# Tuning an antibody against a heavy metal-associated domain

The target is a heavy metal-associated domain protein from Desulfovibrio, and the sequence here may be just one domain of it. The binding site combines a helical face near the C-terminus, the loop that follows it, and a neighbouring loop and helix from earlier in the chain.

Target sequence: MVLPLKMKINMWEHSKECRMKILKVNGMRCGHCKAAVEEAAAKIPGVSNPVVDLDAKELRYEESAPVDEAALRQAIFDIGFDPQ

The binder is an antibody Fv, starting from: VH: DVQLQESGPSLVKPSQTLSLTCSVTGDFSSIFGWSWIRKFPGNRLEYMGYVNNSGSTYYNPSLKSRISITRDTSKNQYYLDLNSVTTEDTATYYCANNALSYWGQGTLVTVSA VL: DIVLTQSPATLSVTPGNSVSLSCRASQSVLSLLHWYQQKSHESPRLLIKYASELESGIPSRFRGRGRGTRFRLSINSVETEDFGMYFCQQSFSRPLTFGGGTKLEIK

Predicted starting complex, target first:
Amino acid sequence: MVLPLKMKINMWEHSKECRMKILKVNGMRCGHCKAAVEEAAAKIPGVSNPVVDLDAKELRYEESAPVDEAALRQAIFDIGFDPQ
Amino acid sequence: DVQLQESGPSLVKPSQTLSLTCSVTGDFSSIFGWSWIRKFPGNRLEYMGYVNNSGSTYYNPSLKSRISITRDTSKNQYYLDLNSVTTEDTATYYCANNALSYWGQGTLVTVSA
Amino acid sequence: DIVLTQSPATLSVTPGNSVSLSCRASQSVLSLLHWYQQKSHESPRLLIKYASELESGIPSRFRGRGRGTRFRLSINSVETEDFGMYFCQQSFSRPLTFGGGTKLEIK
Repeated sequence: MVLPLKMKINMWEHSKECRMKILKVNGMRCGHCKAAVEEAAAKIPGVSNPVVDLDAKELRYEESAPVDEAALRQAIFDIGFDPQ
Repeated sequence: DVQLQESGPSLVKPSQTLSLTCSVTGDFSSIFGWSWIRKFPGNRLEYMGYVNNSGSTYYNPSLKSRISITRDTSKNQYYLDLNSVTTEDTATYYCANNALSYWGQGTLVTVSA
Repeated sequence: DIVLTQSPATLSVTPGNSVSLSCRASQSVLSLLHWYQQKSHESPRLLIKYASELESGIPSRFRGRGRGTRFRLSINSVETEDFGMYFCQQSFSRPLTFGGGTKLEIK
């Protein structure tokens, strides 16, 4: 049985939205902070497209595979920020 | 490469405030947070807390209101103040980056009457 | 606080032999367990991060393994420069905590 392409797209988009993650991070004040946190996050397996919003104090990222969230928090702490 | 160096008094009397300075040199442009650790006689290590470049702090609950960690980013200096010390605070004090991969040489502080 | 228990407290070895040091956590720390060496009159030196990742500049005779609550540091063919204290440290939960250490000494 072949599912309609329209249904396949909806299922894919629904699943992708469920994998969008937000991590609150305190102590980020500048563009260098943004770049450093994004770079550190990108090294964690499963983290895709990490983007820092300095005003919201958030790291937003997609899960391309299950992310070890404790390892992600530790990587951000290690460079000097406060993951919540 | 990053170098850290602790400085301050080696002898402090009970009930006084222990004050130490960590001075940082070298290429620390990618390091935003600085920790203090102490090692007691008998080889027990205790994580004390950190300050980041924006002034945000974390303190070990075991030290509660006795500890203050501050910074002067224009001098690349980071400060530890530990209030109301007792002989139980005798230890070697280290500063380090938050990843604990760069350490100062350590400074022994003895609390004695 | 997460308690890290290291064993043995002291380990005597003849240079050239291999050893294994144990660290047990009071609860799971996943892979957020790190190993340090401290020789007399020196600062701690990071050897292994994230249970098994060798720090840059550390000889390959050092190897870490483990996950959860049980971790080991192995030293293959111990050299005279390896004698000293070894500490495990967890970063899973605040406050960060250290084990009580294992002294590696010449037999």

Structures and outcomes are all computed, with each effect inferred by comparing predicted interfaces and nothing measured. Antibody residues carry H: or L: for the heavy or light chain and are numbered sequentially along each chain, not by an antibody scheme. Unprefixed residues belong to the target, so H32 is a target histidine and H:F32 an antibody phenylalanine. Each design is made from, and compared with, the best so far: the incumbent.

## The heavy-chain loops and their neighbours

Q: The first design changes F to L at position H:32 and Y to I at H:50. H:F32 rests against A36 and F81 and shares a backbone hydrogen bond with I79, while H:Y50 lies against F77. Does it gain or lose affinity?

A: It is predicted to lose affinity, and no reliable binding pose emerges. Both mutations replace a flat ring with a smaller branched side chain, which may cover the target less well, but their effects can't be separated here.

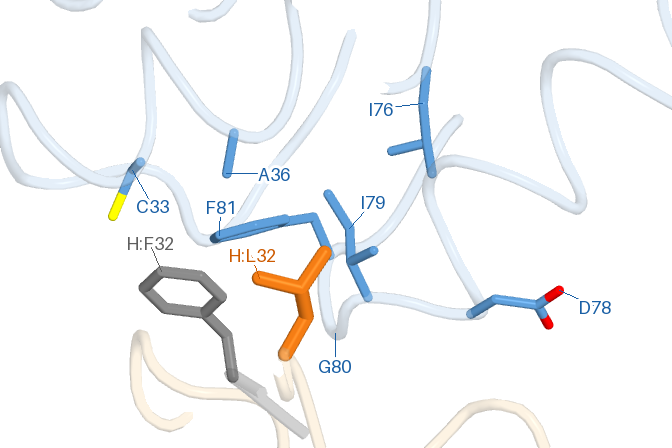
F to L at H:32 overlaid on the incumbent's pose near A36, I79 and F81, with the old side chain gray, the new one orange and target residues blue. Only one of the repeated predictions is pictured each time, with dashes for its possible hydrogen bonds; the text follows the consensus of the predictions, so the two can differ.

Q: Next come F to I at H:32 and N to L at H:98. H:N98 touches F77 and D78 and hydrogen-bonds to the F77 backbone. Would this design outcompete the incumbent?

A: No, it would be expected to lose, and its placement on the target is uncertain. Leucine can't make asparagine's side-chain hydrogen bond, and the H:32 ring is gone too. Either could be responsible.

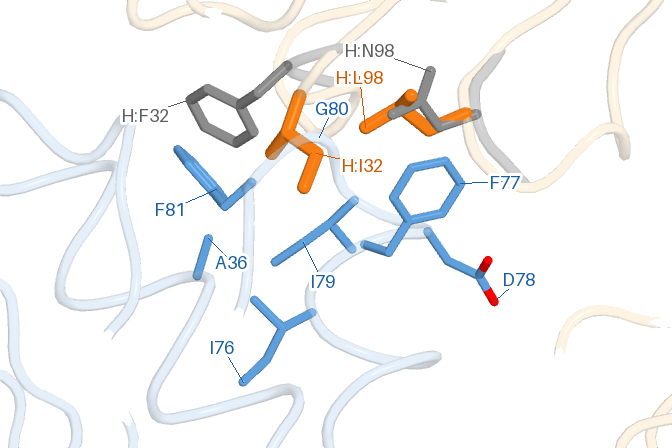
F to I at H:32 and N to L at H:98, overlaid on the incumbent's pose beside F77, D78 and F81.

Q: H:Y50 contacts F77, while L:Y50 leans on Q74 and hydrogen-bonds to D78. Do Y to H at H:50 and Y to D at L:50 leave binding intact?

A: No, predicted binding is impaired, with no dependable pose. An aspartate near D78 could be repelled, and histidine offers F77 a smaller, more polar ring.

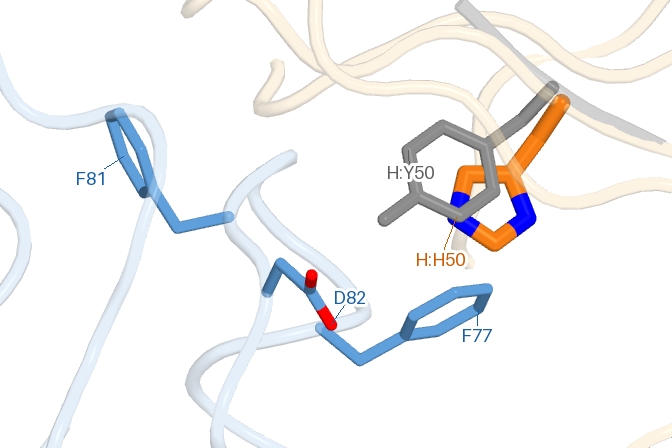
Y to H at H:50, overlaid on the incumbent's pose near F77, F81 and D82.

Q: Imagine a design differing only by S to A at H:56, a residue that just grazes G27. How would its affinity compare?

A: Predicted affinity is roughly unchanged, so the incumbent stays. The alanine makes no consistent contact, and H:S54 now touches G27. The hydroxyl seems to contribute little at this stage.

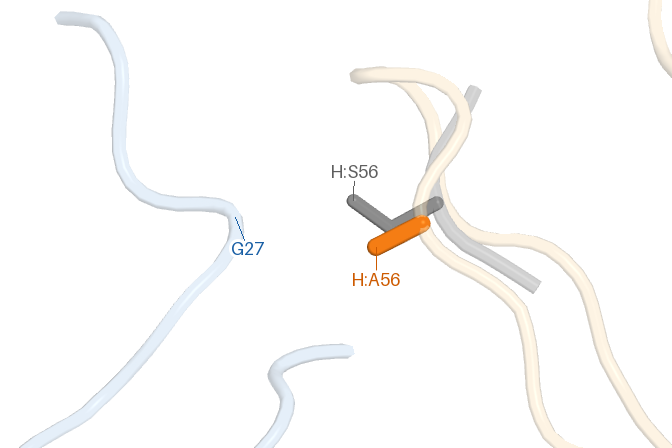
S to A at H:56, shown with G27.

## Around Q74, D78 and the following loop

Q: L:S91 sits against Q74 and hydrogen-bonds to it. I'm deciding whether to order S to R at L:91. Does it bind better or worse?

A: Better, by prediction, and it becomes the incumbent. Arginine still lies against Q74 and reaches D78 to form a salt bridge, the likely source of the gain. Elsewhere, H:F32 adds contact with I79 and H:N52 with G80. That comes despite H:N98 losing its bond to F77, H:S54 leaving R29, and H:R71 approaching the like-charged R29.

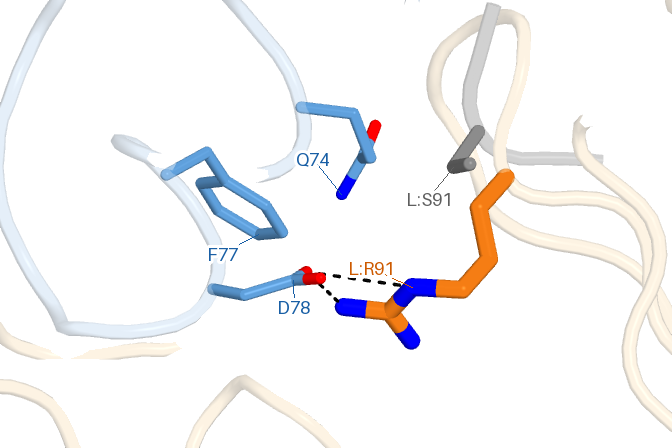
S to R at L:91, with Q74, F77 and D78.

Q: H:N52 now hydrogen-bonds to D82 and the G80 backbone, and H:N98 rests on D78. With N to M at H:52 and N to K at H:98, is binding tightened or loosened?

A: Loosened, in the model. Methionine touches G80 and F81 but gives up the hydrogen bonds. Lysine contacts F77 and bonds to its backbone, without forming a salt bridge to D78. The lost polar contacts at H:52 are a plausible cost, though neither mutation is tested alone.

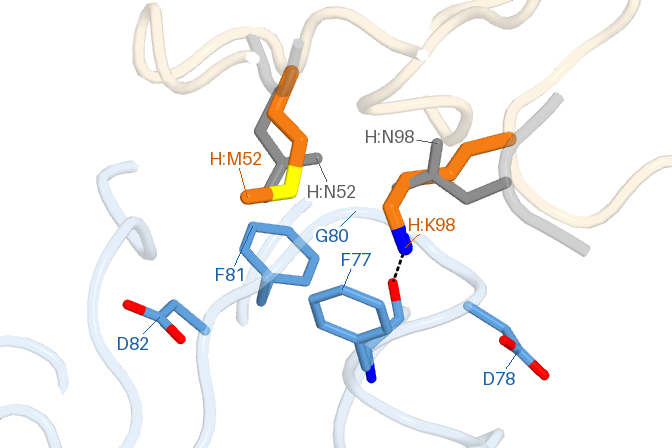
N to M at H:52 and N to K at H:98, with F77, D78, G80, F81 and D82.

Q: In the incumbent, H:F32 nestles among H32, C33, A36, I79, G80 and F81. Does F to G at H:32 gain or lose affinity?

A: Predicted affinity falls sharply, and the pose becomes unreliable. Removing the side chain probably empties a largely nonpolar pocket, and glycine may also make the loop floppier.

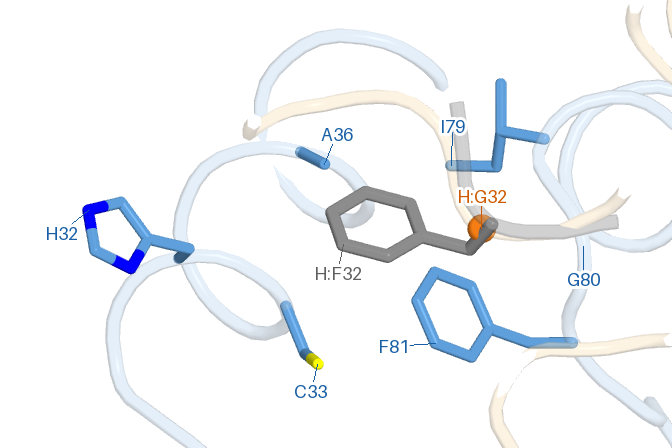
F to G at H:32, among H32, C33, A36, I79, G80 and F81.

Q: L:L32 lies against A70 and A71. Would L to M at L:32 outcompete the incumbent?

A: No, it is predicted to lose. Methionine keeps A71 but trades A70 for Q74. Perhaps the compact leucine fits the alanine patch better than a longer, more flexible chain.

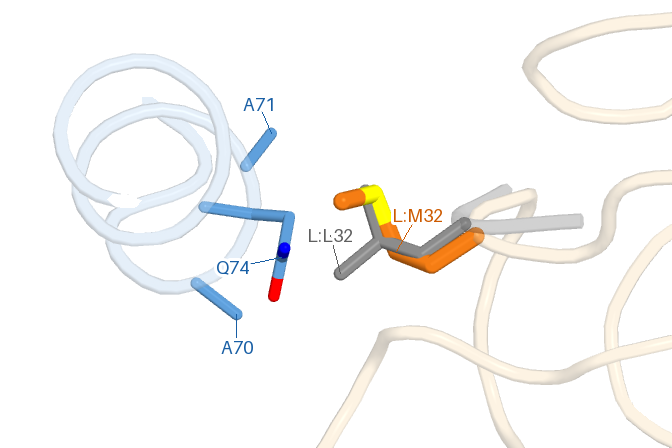
L to M at L:32, with A70, A71 and Q74.

Q: L:R91 touches Q74 and pairs with D78. Does R to Q at L:91 leave binding intact?

A: No, modelled binding is badly impaired, and no convincing pose remains. Glutamine is polar but shorter and uncharged. Since serine also trails arginine here, a positive charge that can reach D78 looks like the important feature.

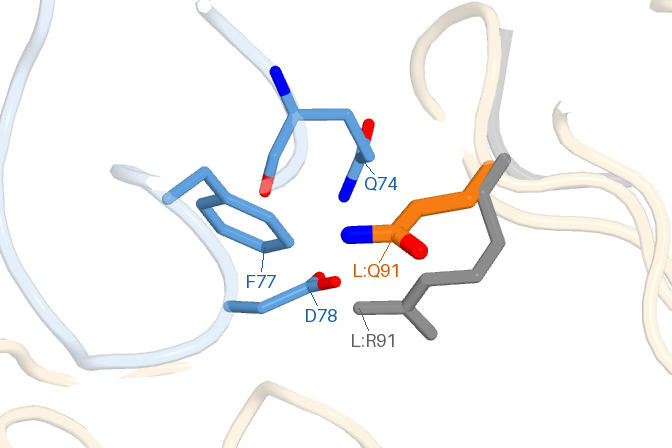
R to Q at L:91, overlaid on the incumbent's pose beside Q74, F77 and D78.

## CDR-H1 and the surface from F77 to F81

Q: Imagine F to W at H:32 together with G to A at H:33. The phenylalanine occupies the pocket by C33 and F81, and the glycine only brushes I79 and G80. How would affinity compare?

A: The computed affinity is lower than the incumbent's. Tryptophan retains H32, A36 and I79 but loses C33, G80 and F81, while alanine makes only faint contacts. H:Y50 and H:N98 gain hydrogen bonds to the target backbone, but H:A99 loses its backbone bond with D78. Extra bulk at either position may shift the loop out of its seat.

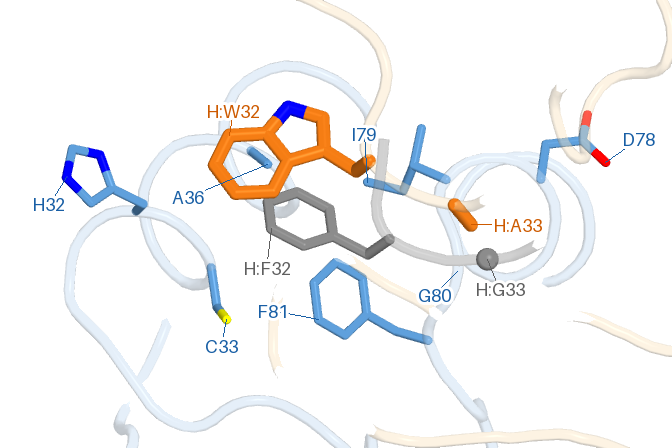
F to W at H:32 and G to A at H:33, with H32, C33, A36, I79 and F81.

Q: What about ordering F to L at H:32 on its own, replacing the ring in that same pocket? Does it bind better or worse?

A: Much worse, by prediction, with no trustworthy pose. Leucine is hydrophobic too, so greasiness alone seems insufficient. The pocket probably needs phenylalanine's size and flat shape.

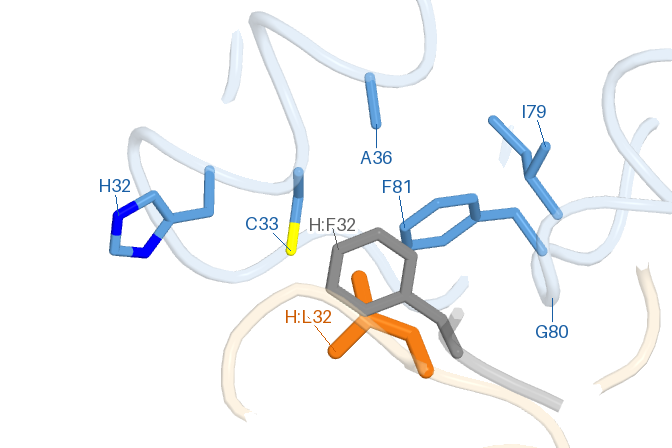
F to L at H:32, among H32, C33, A36, I79, G80 and F81.

Q: L:L96 now only skims F77. With L to Y at L:96, is binding tightened or loosened?

A: Predicted binding is tightened by a wide margin, making this the incumbent. Tyrosine packs against F77, probably because its larger ring spans a gap that leucine leaves open. The heavy chain adjusts as well: H:N52 moves its backbone-directed hydrogen bond from G80 to F81 and rests against D82, H:N53 bonds to the G27 backbone, and H:F32 gives up packing with A36 and I79.

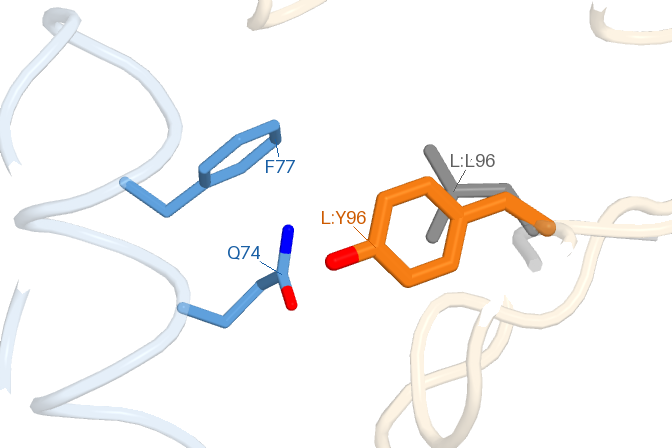
L to Y at L:96, with Q74 and F77.

Q: H:G33 now shares a backbone hydrogen bond with I79. Does G to E at H:33 gain or lose affinity?

A: It is expected to lose a great deal, and the model can't place it reliably. Such a close backbone approach likely leaves little room for a side chain, and glutamate also brings negative charge toward a site containing D78 and D82.

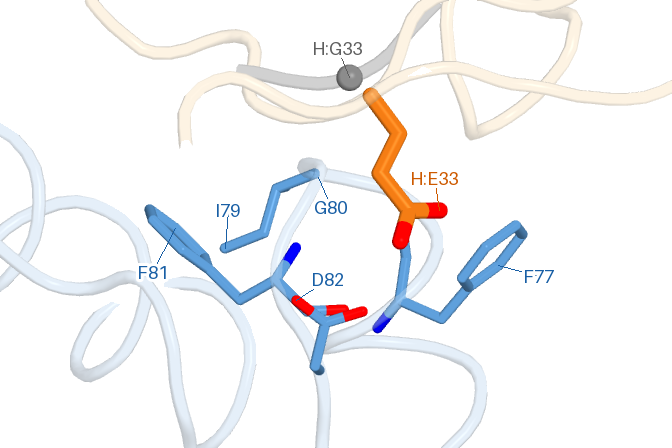
G to E at H:33, overlaid on the incumbent's pose near F77, I79, G80 and D82.

Q: H:I31 makes only glancing contact with I79. Would I to L at H:31 outcompete the incumbent?

A: Plausibly not, as they are predicted to be evenly matched, and the incumbent stays. Leucine touches I79 just as lightly, so the side chain's branching seems to matter little.

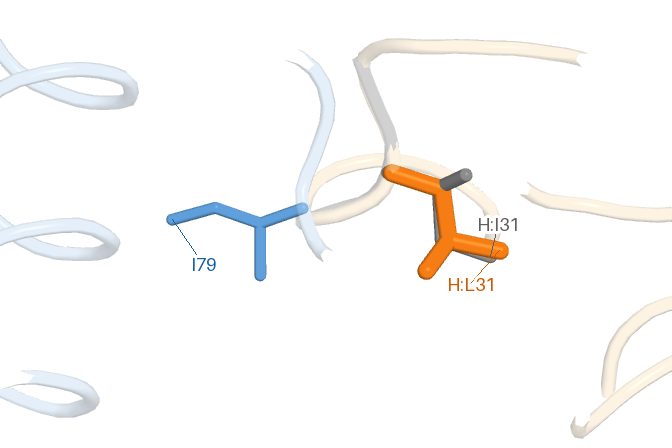
I to L at H:31, shown with I79.

## The light-chain loops and CDR-H3

Q: L:L32 covers A70 and A71, and L:Y96 lies on F77. Do L to V at L:32 and Y to P at L:96 leave binding intact?

A: No, predicted binding suffers heavily and the pose is left in doubt. Valine may fall short of the alanines, while proline removes the aromatic ring and constrains the loop. Their shares of the loss are unknown.

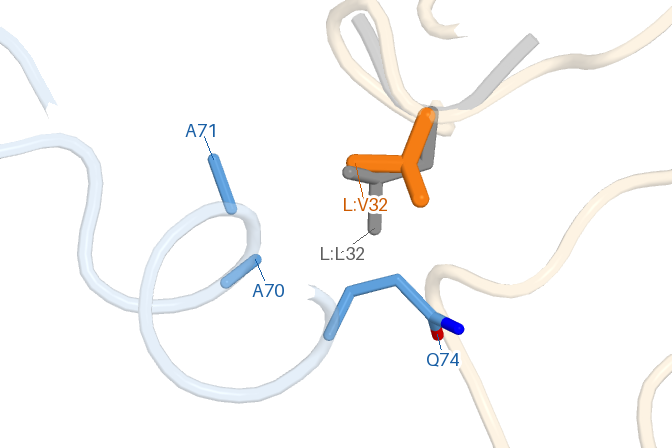
L to V at L:32, with A70, A71 and Q74.

Q: Imagine Y to R at L:50 with F to L at L:92. L:Y50 rests on Q74 and hydrogen-bonds to D78 and the A75 backbone, while L:F92 has no persistent contact. How would affinity compare?

A: Predicted affinity is higher, and both mutations pass into the new incumbent. Arginine lies against A71, without the tyrosine's hydrogen bonds or any salt bridge, and leucine just brushes A70. These contacts don't explain the gain, and neither mutation can be credited alone.

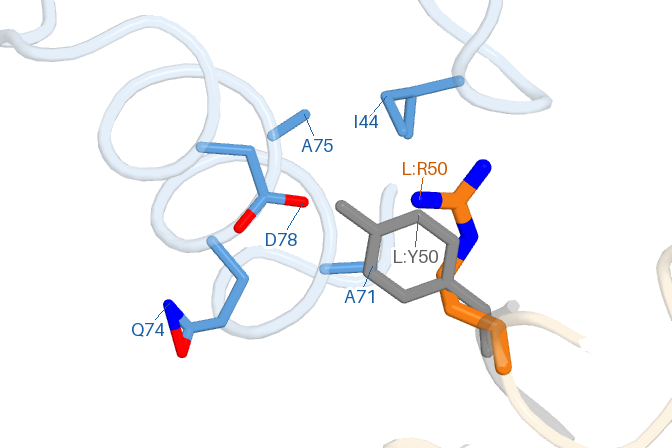
Y to R at L:50, with I44, A71, Q74, A75 and D78.

Q: H:N98 touches F77 and D78 and again bonds to the F77 backbone, while L:R91 touches Q74 and pairs with D78. If I order N to S at H:98 with R to G at L:91, will it bind better or worse?

A: Far worse, by prediction, with no credible pose. Glycine can't form the salt bridge, which fits the earlier results at L:91. Serine may also be too short to stand in for asparagine, but that isn't isolated.

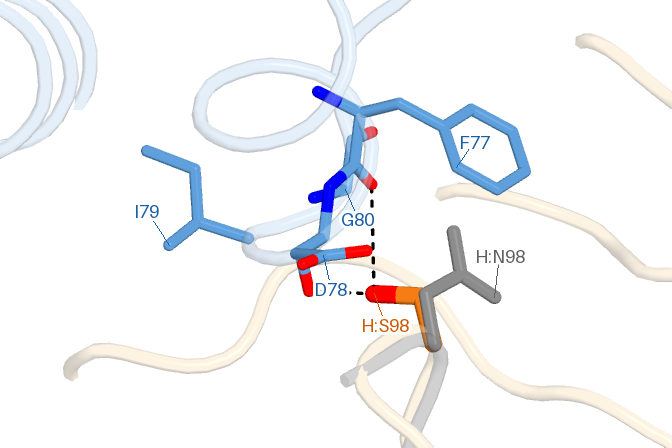
N to S at H:98, with F77, D78, I79 and G80.

## The whole interface

The best design carries S to R at L:91, L to Y at L:96, Y to R at L:50 and F to L at L:92. Its modelled interface is confident, and it is predicted to bind far better than the starting antibody.

Final sequence: VH: DVQLQESGPSLVKPSQTLSLTCSVTGDFSSIFGWSWIRKFPGNRLEYMGYVNNSGSTYYNPSLKSRISITRDTSKNQYYLDLNSVTTEDTATYYCANNALSYWGQGTLVTVSA VL: DIVLTQSPATLSVTPGNSVSLSCRASQSVLSLLHWYQQKSHESPRLLIKRASELESGIPSRFRGRGRGTRFRLSINSVETEDFGMYFCQQRLSRPYTFGGGTKLEIK

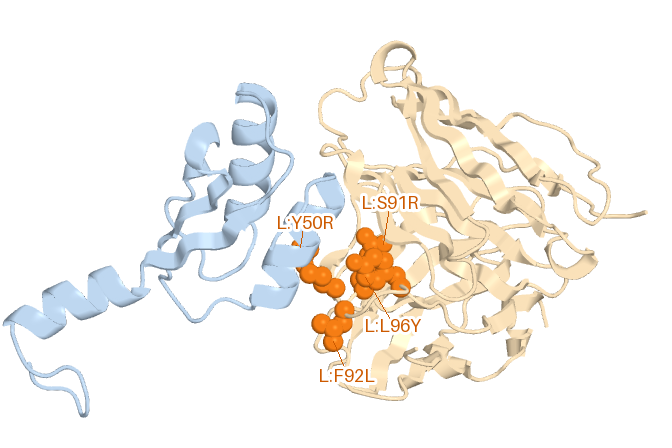
The final complex, with the target pale blue, the binder pale orange and side chains that differ from the start as orange spheres.

The predictions favor a long, positively charged side chain at L:91 to meet D78, a tyrosine ring at L:96 against F77, and phenylalanine at H:32 among H32, C33, G80 and F81. Leucine at L:32 suits the A70 and A71 patch, and glycine at H:33 appears to let the heavy chain approach the target backbone closely. L:R50 and L:L92 are favored as a pair.

Around that core, H:N52, H:N53, H:N98 and H:A99 hydrogen-bond to the target backbone, H:N52, H:S54 and H:S56 bond to D82, and H:Y50 lies on F77. Keeping small polar side chains at H:52 and H:98 and the ring at H:50 looks prudent, though they were only changed alongside other residues. H:31 tolerates a conservative swap, as did H:56 before it engaged D82.

The predictions argue against shrinking H:32, adding bulk to the H:32 and H:33 pair, removing the charge at L:91, or placing acidic side chains near the target's aspartates.